# Substitutions in a minibinder against coproporphyrinogen III oxidase

The target was coproporphyrinogen III oxidase from Enterococcus, or possibly one domain of it.

Target sequence: MPKHDFTIVPHSEKLTYKDVELKDAVSVDDALILYLLDSLQWVESSWNDIFKKNIGINYYGVTFFVGEEITHLKSILESWVSLFKNAPNEFTMQKAIYPEEPFFKENILKELLSVIKLCDTALLENNVLVHYGI

Starting binder sequence: MKNLSEEERRRLKIFLGSLKYHYSEALKNGKPDDRFVKRAREAIAAAYGKTYEEVKEEYPADSDGDFEKFKEDVAEVIEEIEEILK

Predicted structure:
Amino acid sequence: MPKHDFTIVPHSEKLTYKDVELKDAVSVDDALILYLLDSLQWVESSWNDIFKKNIGINYYGVTFFVGEEITHLKSILESWVSLFKNAPNEFTMQKAIYPEEPFFKENILKELLSVIKLCDTALLENNVLVHYGI
Amino acid sequence: MKNLSEEERRRLKIFLGSLKYHYSEALKNGKPDDRFVKRAREAIAAAYGKTYEEVKEEYPADSDGDFEKFKEDVAEVIEEIEEILK
């Protein structure tokens, strides 16, 4: 199953996708990213290069979030946590790559909360939140 | 591949996008890139319904020579998938 990886890297004015290592990354199912995808278009970011500003996530490549961009992403993820608390314990997502595959509320909430924790850590340490696409 | 369902076609298009992205990035790099190899193998595995280990055995990438062949092999996989999706 394809997954997106989230991690933190030190802030650098010359940061590019080549500097990213996925050690200790939090993996998130692509189904969840696809479900959230339109709301992620609301968040400013940088694609592949810290200076190359864009909006949303780089679905196949690397996305950087810094400062207030991380705060905005965190707020969106918190809204998704509230939404999925209302989900059944088990359900399917029609937009997923495998729409027949069941997802479990407990696992989705755990994944979202893990990324929120990374956002908090990146903000506290003044570092960069990184998304690595599929 | 004769009669792909809409779901199968959509899945294959997504994996094709992943392969094309990572192939393009591999062409820009001067040295083997473990992230490209991992993601490309994952996309090939998903596209053909194989395990990662089966793909790793079929598409070695350990030496500089293996890596150059790996890039050629990925280009051929991309062409095959594009033909299927026509």

Every structure and binding outcome described here was predicted by computation, and none was measured.

## 1. F15→Y

In the binder's first helix, F15 only grazed target P2 and Y98. With F15→Y, predicted affinity improved over the starting sequence. Tyrosine packed against target P2, so the gain may have come from keeping the aromatic ring while extending its reach with a hydroxyl. This design became the parent sequence, the basis for further substitutions and comparisons.

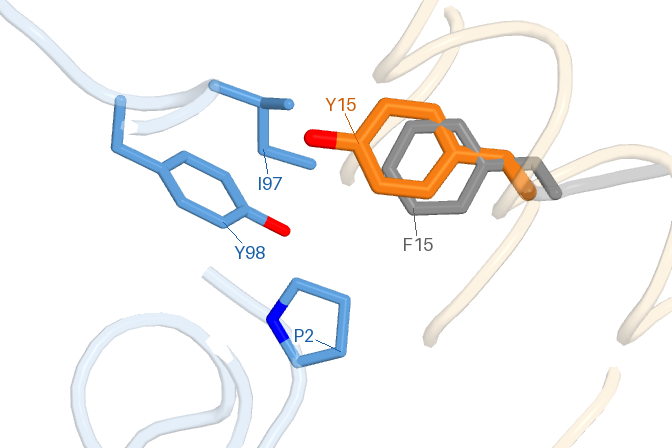
F15→Y with target P2, I97 and Y98; in close-ups the old side chain is gray, the new one orange and the target's residues blue. Only one of the repeated predictions is pictured each time, with dashes for its possible hydrogen bonds; some don't hold up in repeat predictions, and the text doesn't count them.

## 2. A46→T

Binder A46, in the second helix, had no steady contact with the target. Relative to the parent sequence, A46→T weakened the modelled interaction. Threonine merely brushed target M1, while binder E7 lost its packing on target P99 and binder R35 its hydrogen bond to the target Y17 backbone. A β-branched side chain suits a helix less well than alanine and may have shifted the fit. The substitution was discarded.

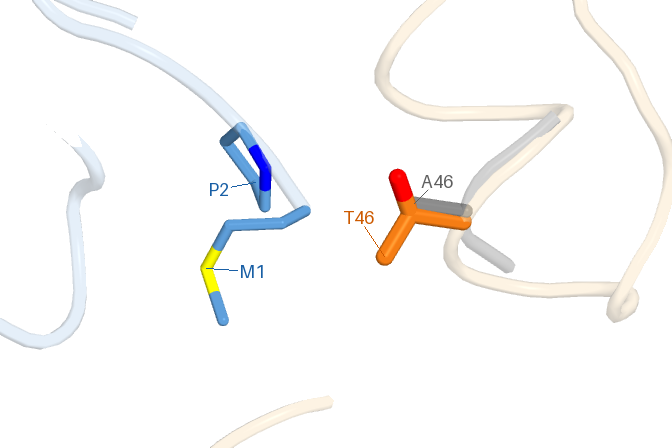
A46→T with target M1 and P2.

## 3. I14→F

Binder I14, in the first helix, packed against target Y59 and I97 and hydrogen-bonded through its backbone to target Y60. After I14→F, the binder showed a large loss of predicted affinity. No reliable binding pose emerged, so the cause was uncertain, but the rigid ring may have been too bulky for the space. Isoleucine was kept.

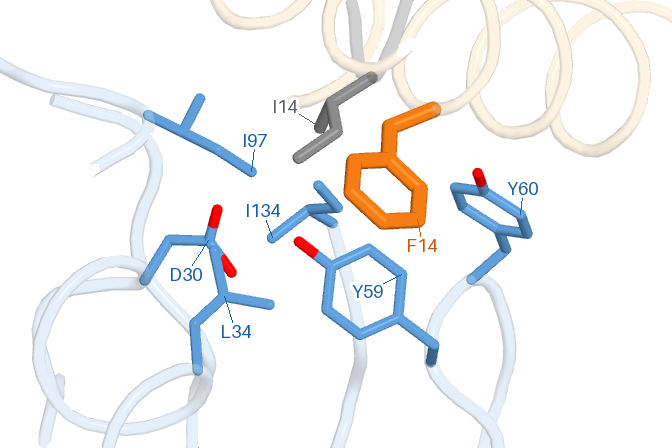
I14→F with target D30, L34, Y59, Y60, I97 and I134.

## 4. S18→I

One helical turn along, binder S18 lay against target Y60 and hydrogen-bonded to the backbone of target I134. The S18→I design appeared in the predictions to have far lower affinity than the parent sequence. It could not be placed on the target with confidence. Isoleucine adds bulk and lacks a hydroxyl, and either could disrupt such a close polar contact. Serine stayed.

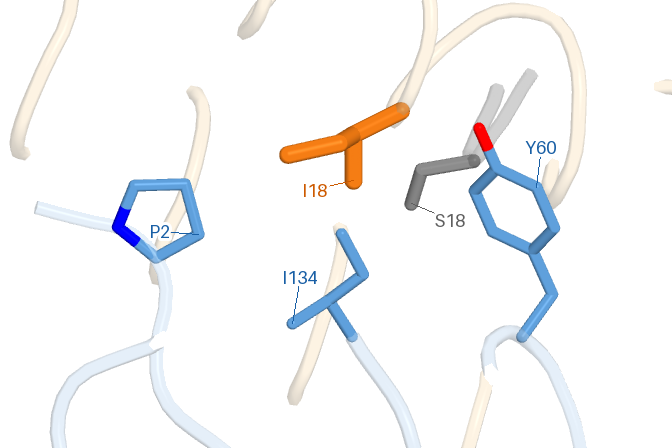
S18→I with target P2, Y60 and I134.

## 5. R10→H

Binder R10, in the first helix, rested against target I97. R10→H was predicted to be a roughly neutral change. Histidine packed on the same residue, suggesting that this contact needed some side-chain surface but not a full positive charge. The parent sequence was left unchanged.

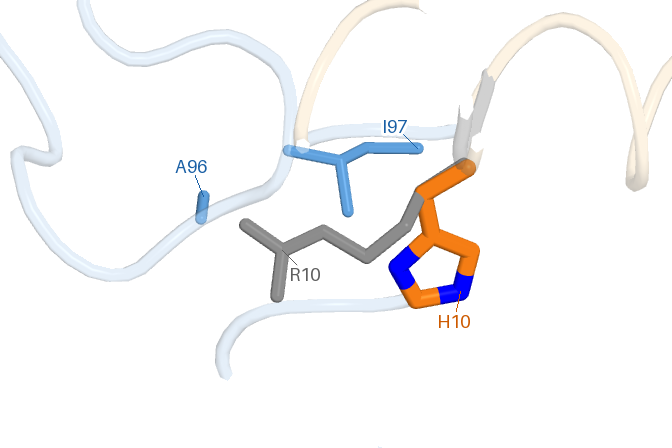
R10→H with target A96 and I97.

## 6. R39→F

From the second helix, binder R39 formed a salt bridge with target D5, hydrogen-bonded to the backbone of target Y132 and G133, and packed on target Y132 and I134. With R39→F, computed affinity fell sharply from that of the parent sequence. The design had no dependable pose. Phenylalanine can neither pair with a carboxylate nor donate side-chain hydrogen bonds, which probably explained the loss. It was not retained.

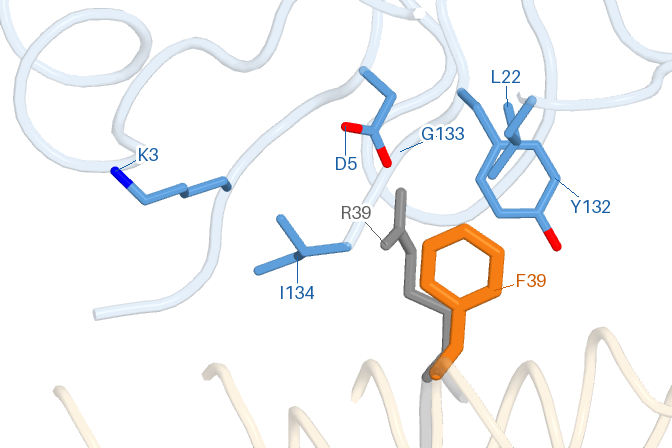
R39→F, laid onto the parent's pose, with target K3, D5, L22, Y132, G133 and I134.

## 7. G17→A

Binder G17, in the first helix, made only glancing contact with target Y60. Relative to the parent sequence, G17→A made the predicted interaction weaker. The new methyl group packed on target Y60, but binder I14 lost both its backbone hydrogen bond to that residue and its packing on target Y59. Although alanine generally stabilizes helices, here it may have held the helix away from the target loop. Glycine was kept.

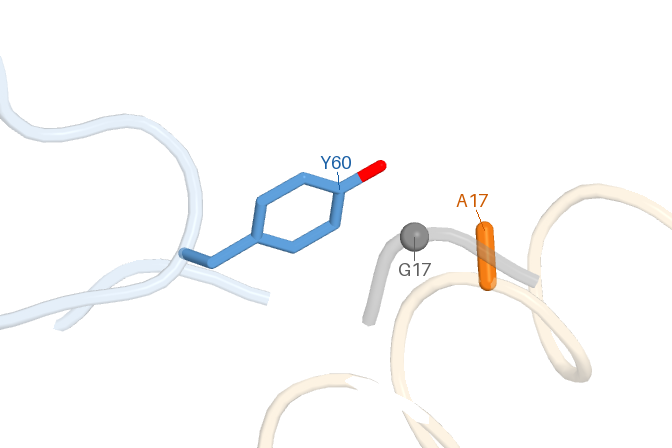
G17→A with target Y60.

## 8. E25→D

Late in the first helix, binder E25 hydrogen-bonded to target Y17. After E25→D, the binder showed a predicted gain in affinity over the parent sequence. Aspartate kept the hydrogen bond and also packed against the tyrosine. Elsewhere, binder Y15 and N29 gained hydrogen bonds to target Y98 and K18, respectively, and binder A46 met target P2, although binder I14 lost its packing on target I97. The shorter acid may have let the binder settle closer. This design became the parent sequence.

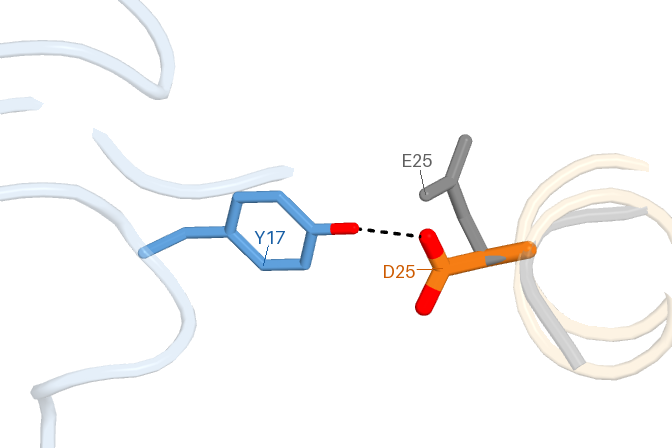
E25→D with target Y17.

## 9. E7→M, I14→V and S18→K

All three substitutions lay in the binder's first helix. E7 had packed on target I97 and P99, I14 had contacted target Y59 and Y60, and S18 had touched target Y60 and bonded to the target I134 backbone. The design's modelled affinity appeared far lower than that of the parent sequence.

Methionine and valine preserved the old contacts, with valine adding target I97. Lysine packed on target Y60 and I134 but lacked serine's hydrogen bond. Binder R11 gained a salt bridge to target E100, while binder Y15, R39 and A46 each lost a contact. Crowding at binder position 18 would agree with the S18→I result, but no substitution could be blamed individually. None was kept.

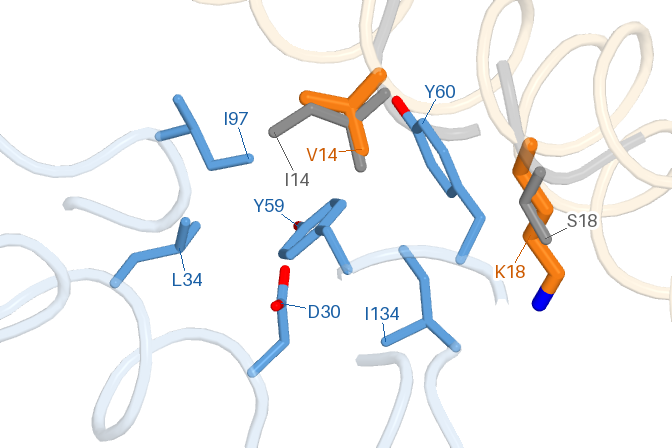
I14→V and S18→K with target D30, L34, Y59, Y60, I97 and I134.

## 10. A46→V

In the current parent sequence, binder A46 packed against target P2. A46→V was predicted to give a much poorer binder. Valine made no steady target contact, binder I14 traded target Y59 for I97, and binder E7 and R11 lost contacts with target I97. As with threonine, β-branching may have disturbed the helix or its placement. Alanine remained.

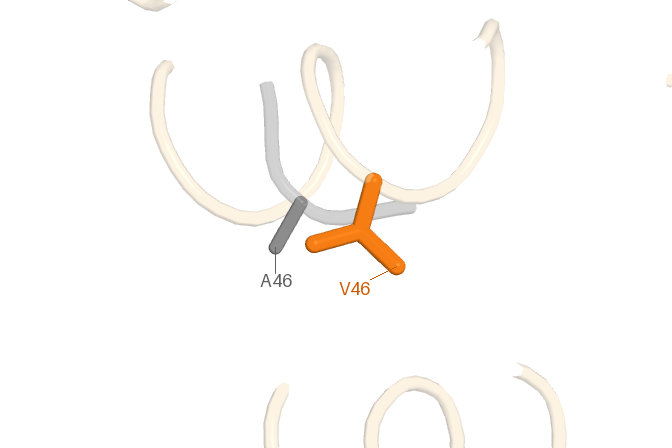
A46→V, with the parent binder laid onto the new pose and no target residue near enough to draw.

## 11. E7→I, Y15→Q and R39→K

Binder E7 had packed on target I97 and P99, and binder Y15 had touched target P2 and hydrogen-bonded to target Y98. Binder R39 had engaged target D5 and the Y132–I134 segment. With the three substitutions, predicted affinity rose above that of the parent sequence.

Isoleucine packed on target K95 and I97, while glutamine kept the bond to target Y98 without touching P2. Lysine preserved the salt bridge to target D5, bonded to the backbone of target K3 and G133, and packed along target Y132–I134. Binder E42 gained contacts with target P2 and K3, and binder R35 with target L22, though binder R11 lost a hydrogen bond to the target I97 backbone. Adding a nonpolar side chain while conserving key polar contacts may have helped, but the contributions could not be separated. All three passed into the new parent sequence.

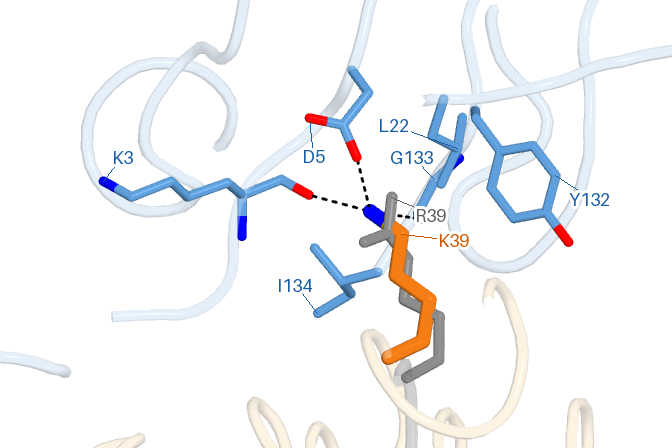
R39→K with target K3, D5, L22, Y132, G133 and I134.

## 12. R11→W, N29→S and E42→A

In the binder's first helix, R11 packed on target I97 and Y98, and N29 skimmed target Y17 and K18. In its second, E42 packed on target P2 and bonded to the target K3 backbone. Relative to the parent sequence, these substitutions made the computed interaction much weaker. No convincing pose was obtained. The bulky indole or the missing carboxylate could have contributed, but neither was tested alone. The design was set aside.

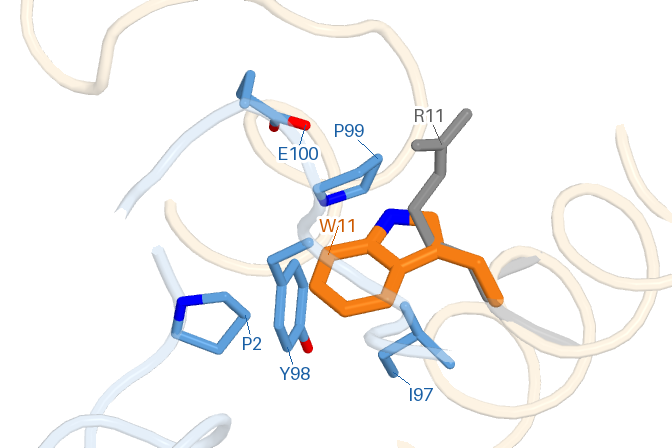
R11→W, laid onto the parent's pose, with target P2, I97, Y98, P99 and E100.

## 13. K38→E

Binder K38, in the second helix, formed a salt bridge with target D5. After K38→E, the binder was expected to lose affinity relative to the parent sequence. Glutamate had no steady target contact, presumably because reversing the charge turned attraction to the aspartate into repulsion. Lysine was retained.

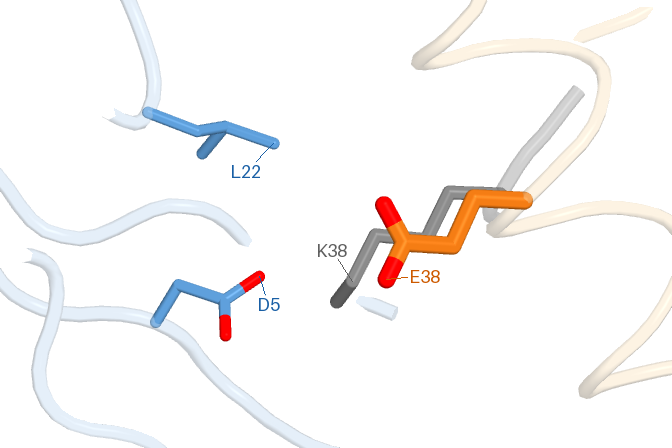
K38→E with target D5 and L22.

## 14. R11→D

Binder R11 lay across target I97 and Y98. The predicted affinity of the R11→D design appeared far below that of the parent sequence. Aspartate touched only target Y98, and binder I7 also lost its packing on target I97. The short acid probably could not replace arginine's long side chain, and its charge may have been unwelcome near target E100. Arginine stayed.

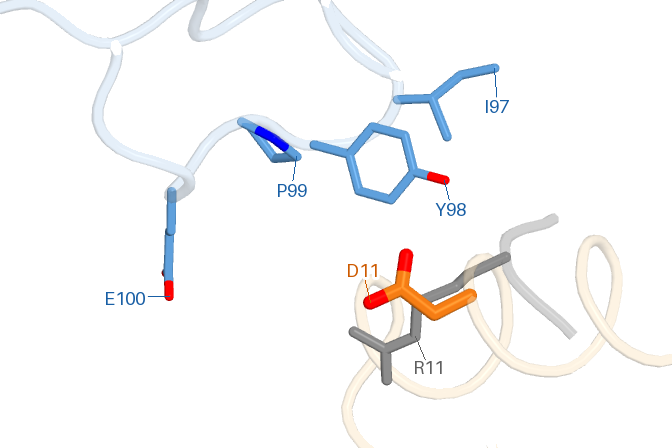
R11→D with target I97, Y98, P99 and E100.

## 15. Q15→I, R35→Y and K39→N

Binder Q15 had hydrogen-bonded to target Y98. In the second helix, binder R35 had bonded to the backbone of target Y17 and V20 and packed on target L22 and Y132, while binder K39 had engaged target K3, D5 and Y132–I134. The combination was predicted to bind far less well than the parent sequence.

Isoleucine made no steady contact. Tyrosine stayed on target Y132 but bonded instead to the backbone of target Y60 and G133. Asparagine kept contacts with target G133 and I134 but had no salt bridge. Removing two positive charges and the bond to target Y98 offered a plausible collective explanation. All three were discarded.

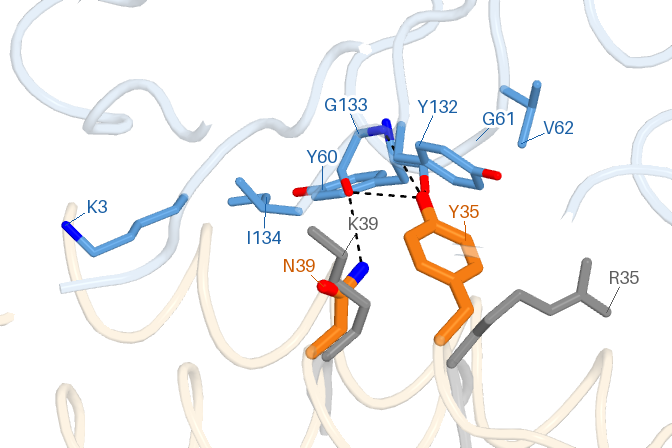
R35→Y and K39→N with target K3, Y60, G61, V62, Y132, G133 and I134.

## 16. E42→D

Binder E42 packed on target P2 and hydrogen-bonded to the target K3 backbone. With E42→D, modelled affinity diminished from that of the parent sequence. Aspartate still touched target P2, but the hydrogen bond disappeared, as did the salt bridge from binder K38 to target D5. The shortening that suited binder position 25 apparently left this carboxylate out of reach. Glutamate was kept.

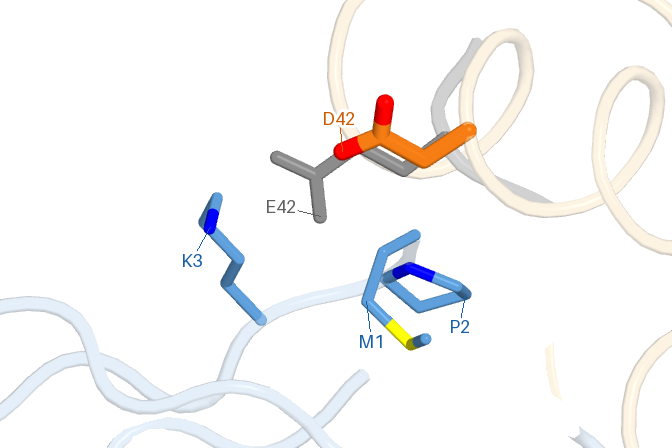
E42→D with target M1, P2 and K3.

## 17. R11→Y

Binder R11 again supplied packing against target I97 and Y98. Relative to the parent sequence, R11→Y greatly weakened the predicted interaction. Tyrosine kept both contacts and added target P2, yet binder I14 and Q15 lost their hydrogen bonds to target Y60 and Y98, respectively, and binder R35 left target L22. Together with the aspartate result, this suggested a need for arginine's flexible length, its charge, or both. The parent sequence was unchanged.

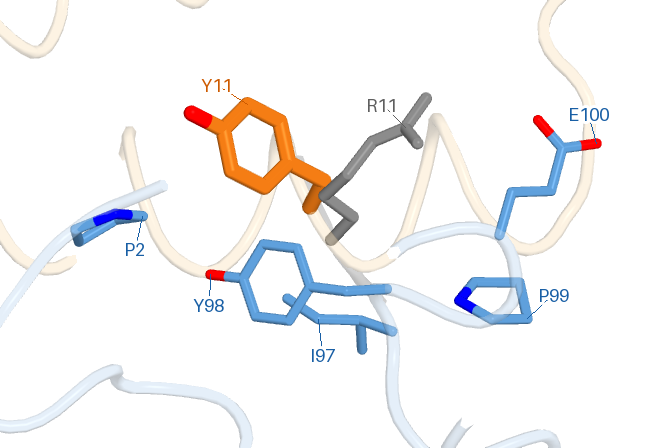
R11→Y with target P2, I97, Y98, P99 and E100.

## 18. I14→W

Binder I14 packed on target Y59 and bonded through its backbone to target Y60. After I14→W, the binder showed a steep predicted loss of affinity. Tryptophan hydrogen-bonded to target D30 and Y59 and packed on target L34, Y59 and I97, but the backbone bond to target Y60 was gone. As with phenylalanine, the ring may have been too large to let the helix seat properly, despite the added contacts. The substitution was not adopted.

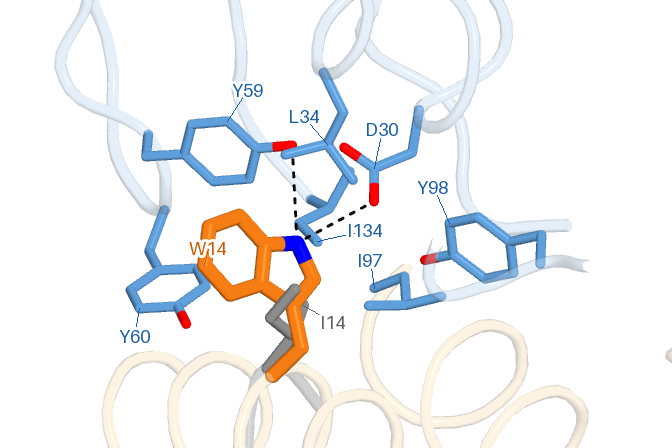
I14→W with target D30, L34, Y59, Y60, I97, Y98 and I134.

## The final design

Design 11 was the best overall, carrying E7→I, F15→Q, E25→D and R39→K relative to the starting binder. Its interface was modelled with confidence, and it was predicted to bind far better than the starting sequence.

Final binder sequence: MKNLSEIERRRLKIQLGSLKYHYSDALKNGKPDDRFVKKAREAIAAAYGKTYEEVKEEYPADSDGDFEKFKEDVAEVIEEIEEILK

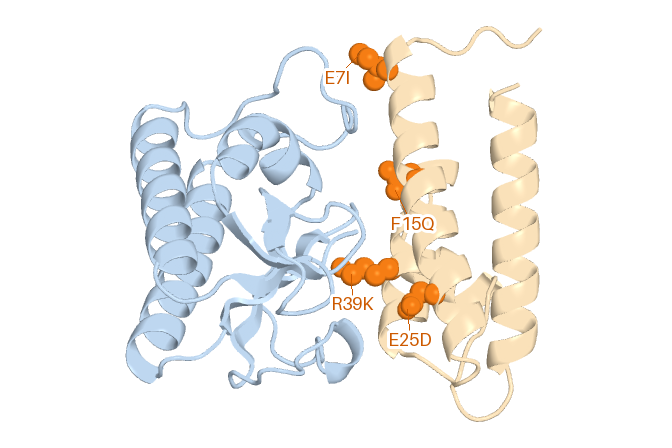
The final complex, with the target in pale blue, the binder in pale orange and side chains that differ from the start as orange spheres.

## What the predictions favored

Along the binder's first helix, the predictions favored a close fit against target Y59, Y60 and I134: isoleucine at position 14, glycine at 17 and a small polar serine at 18. Beside target I97 and Y98, they favored arginine at binder position 11, while position 10 tolerated histidine. Isoleucine at 7 and hydrogen-bonding glutamine at 15 were favored only as part of a combination. At binder position 25, the shorter acid suited target Y17. Binder Y21 and H22 also hydrogen-bonded to the target but were never varied.

Along the second helix, they favored long, positive side chains at binder positions 38 and 39, facing target D5. Binder R35 bonded to the target backbone, though it was never substituted alone. Binder position 42 needed glutamate's reach to target K3, and position 46 did best as alanine beside target P2.

The changes to avoid in the binder were aromatic rings at 11, 14 and 39, acids at 11 and 38, added bulk at 17 and 18, and β-branching at 46. New contacts at a substituted residue seldom improved predicted binding when they came at the cost of established hydrogen bonds.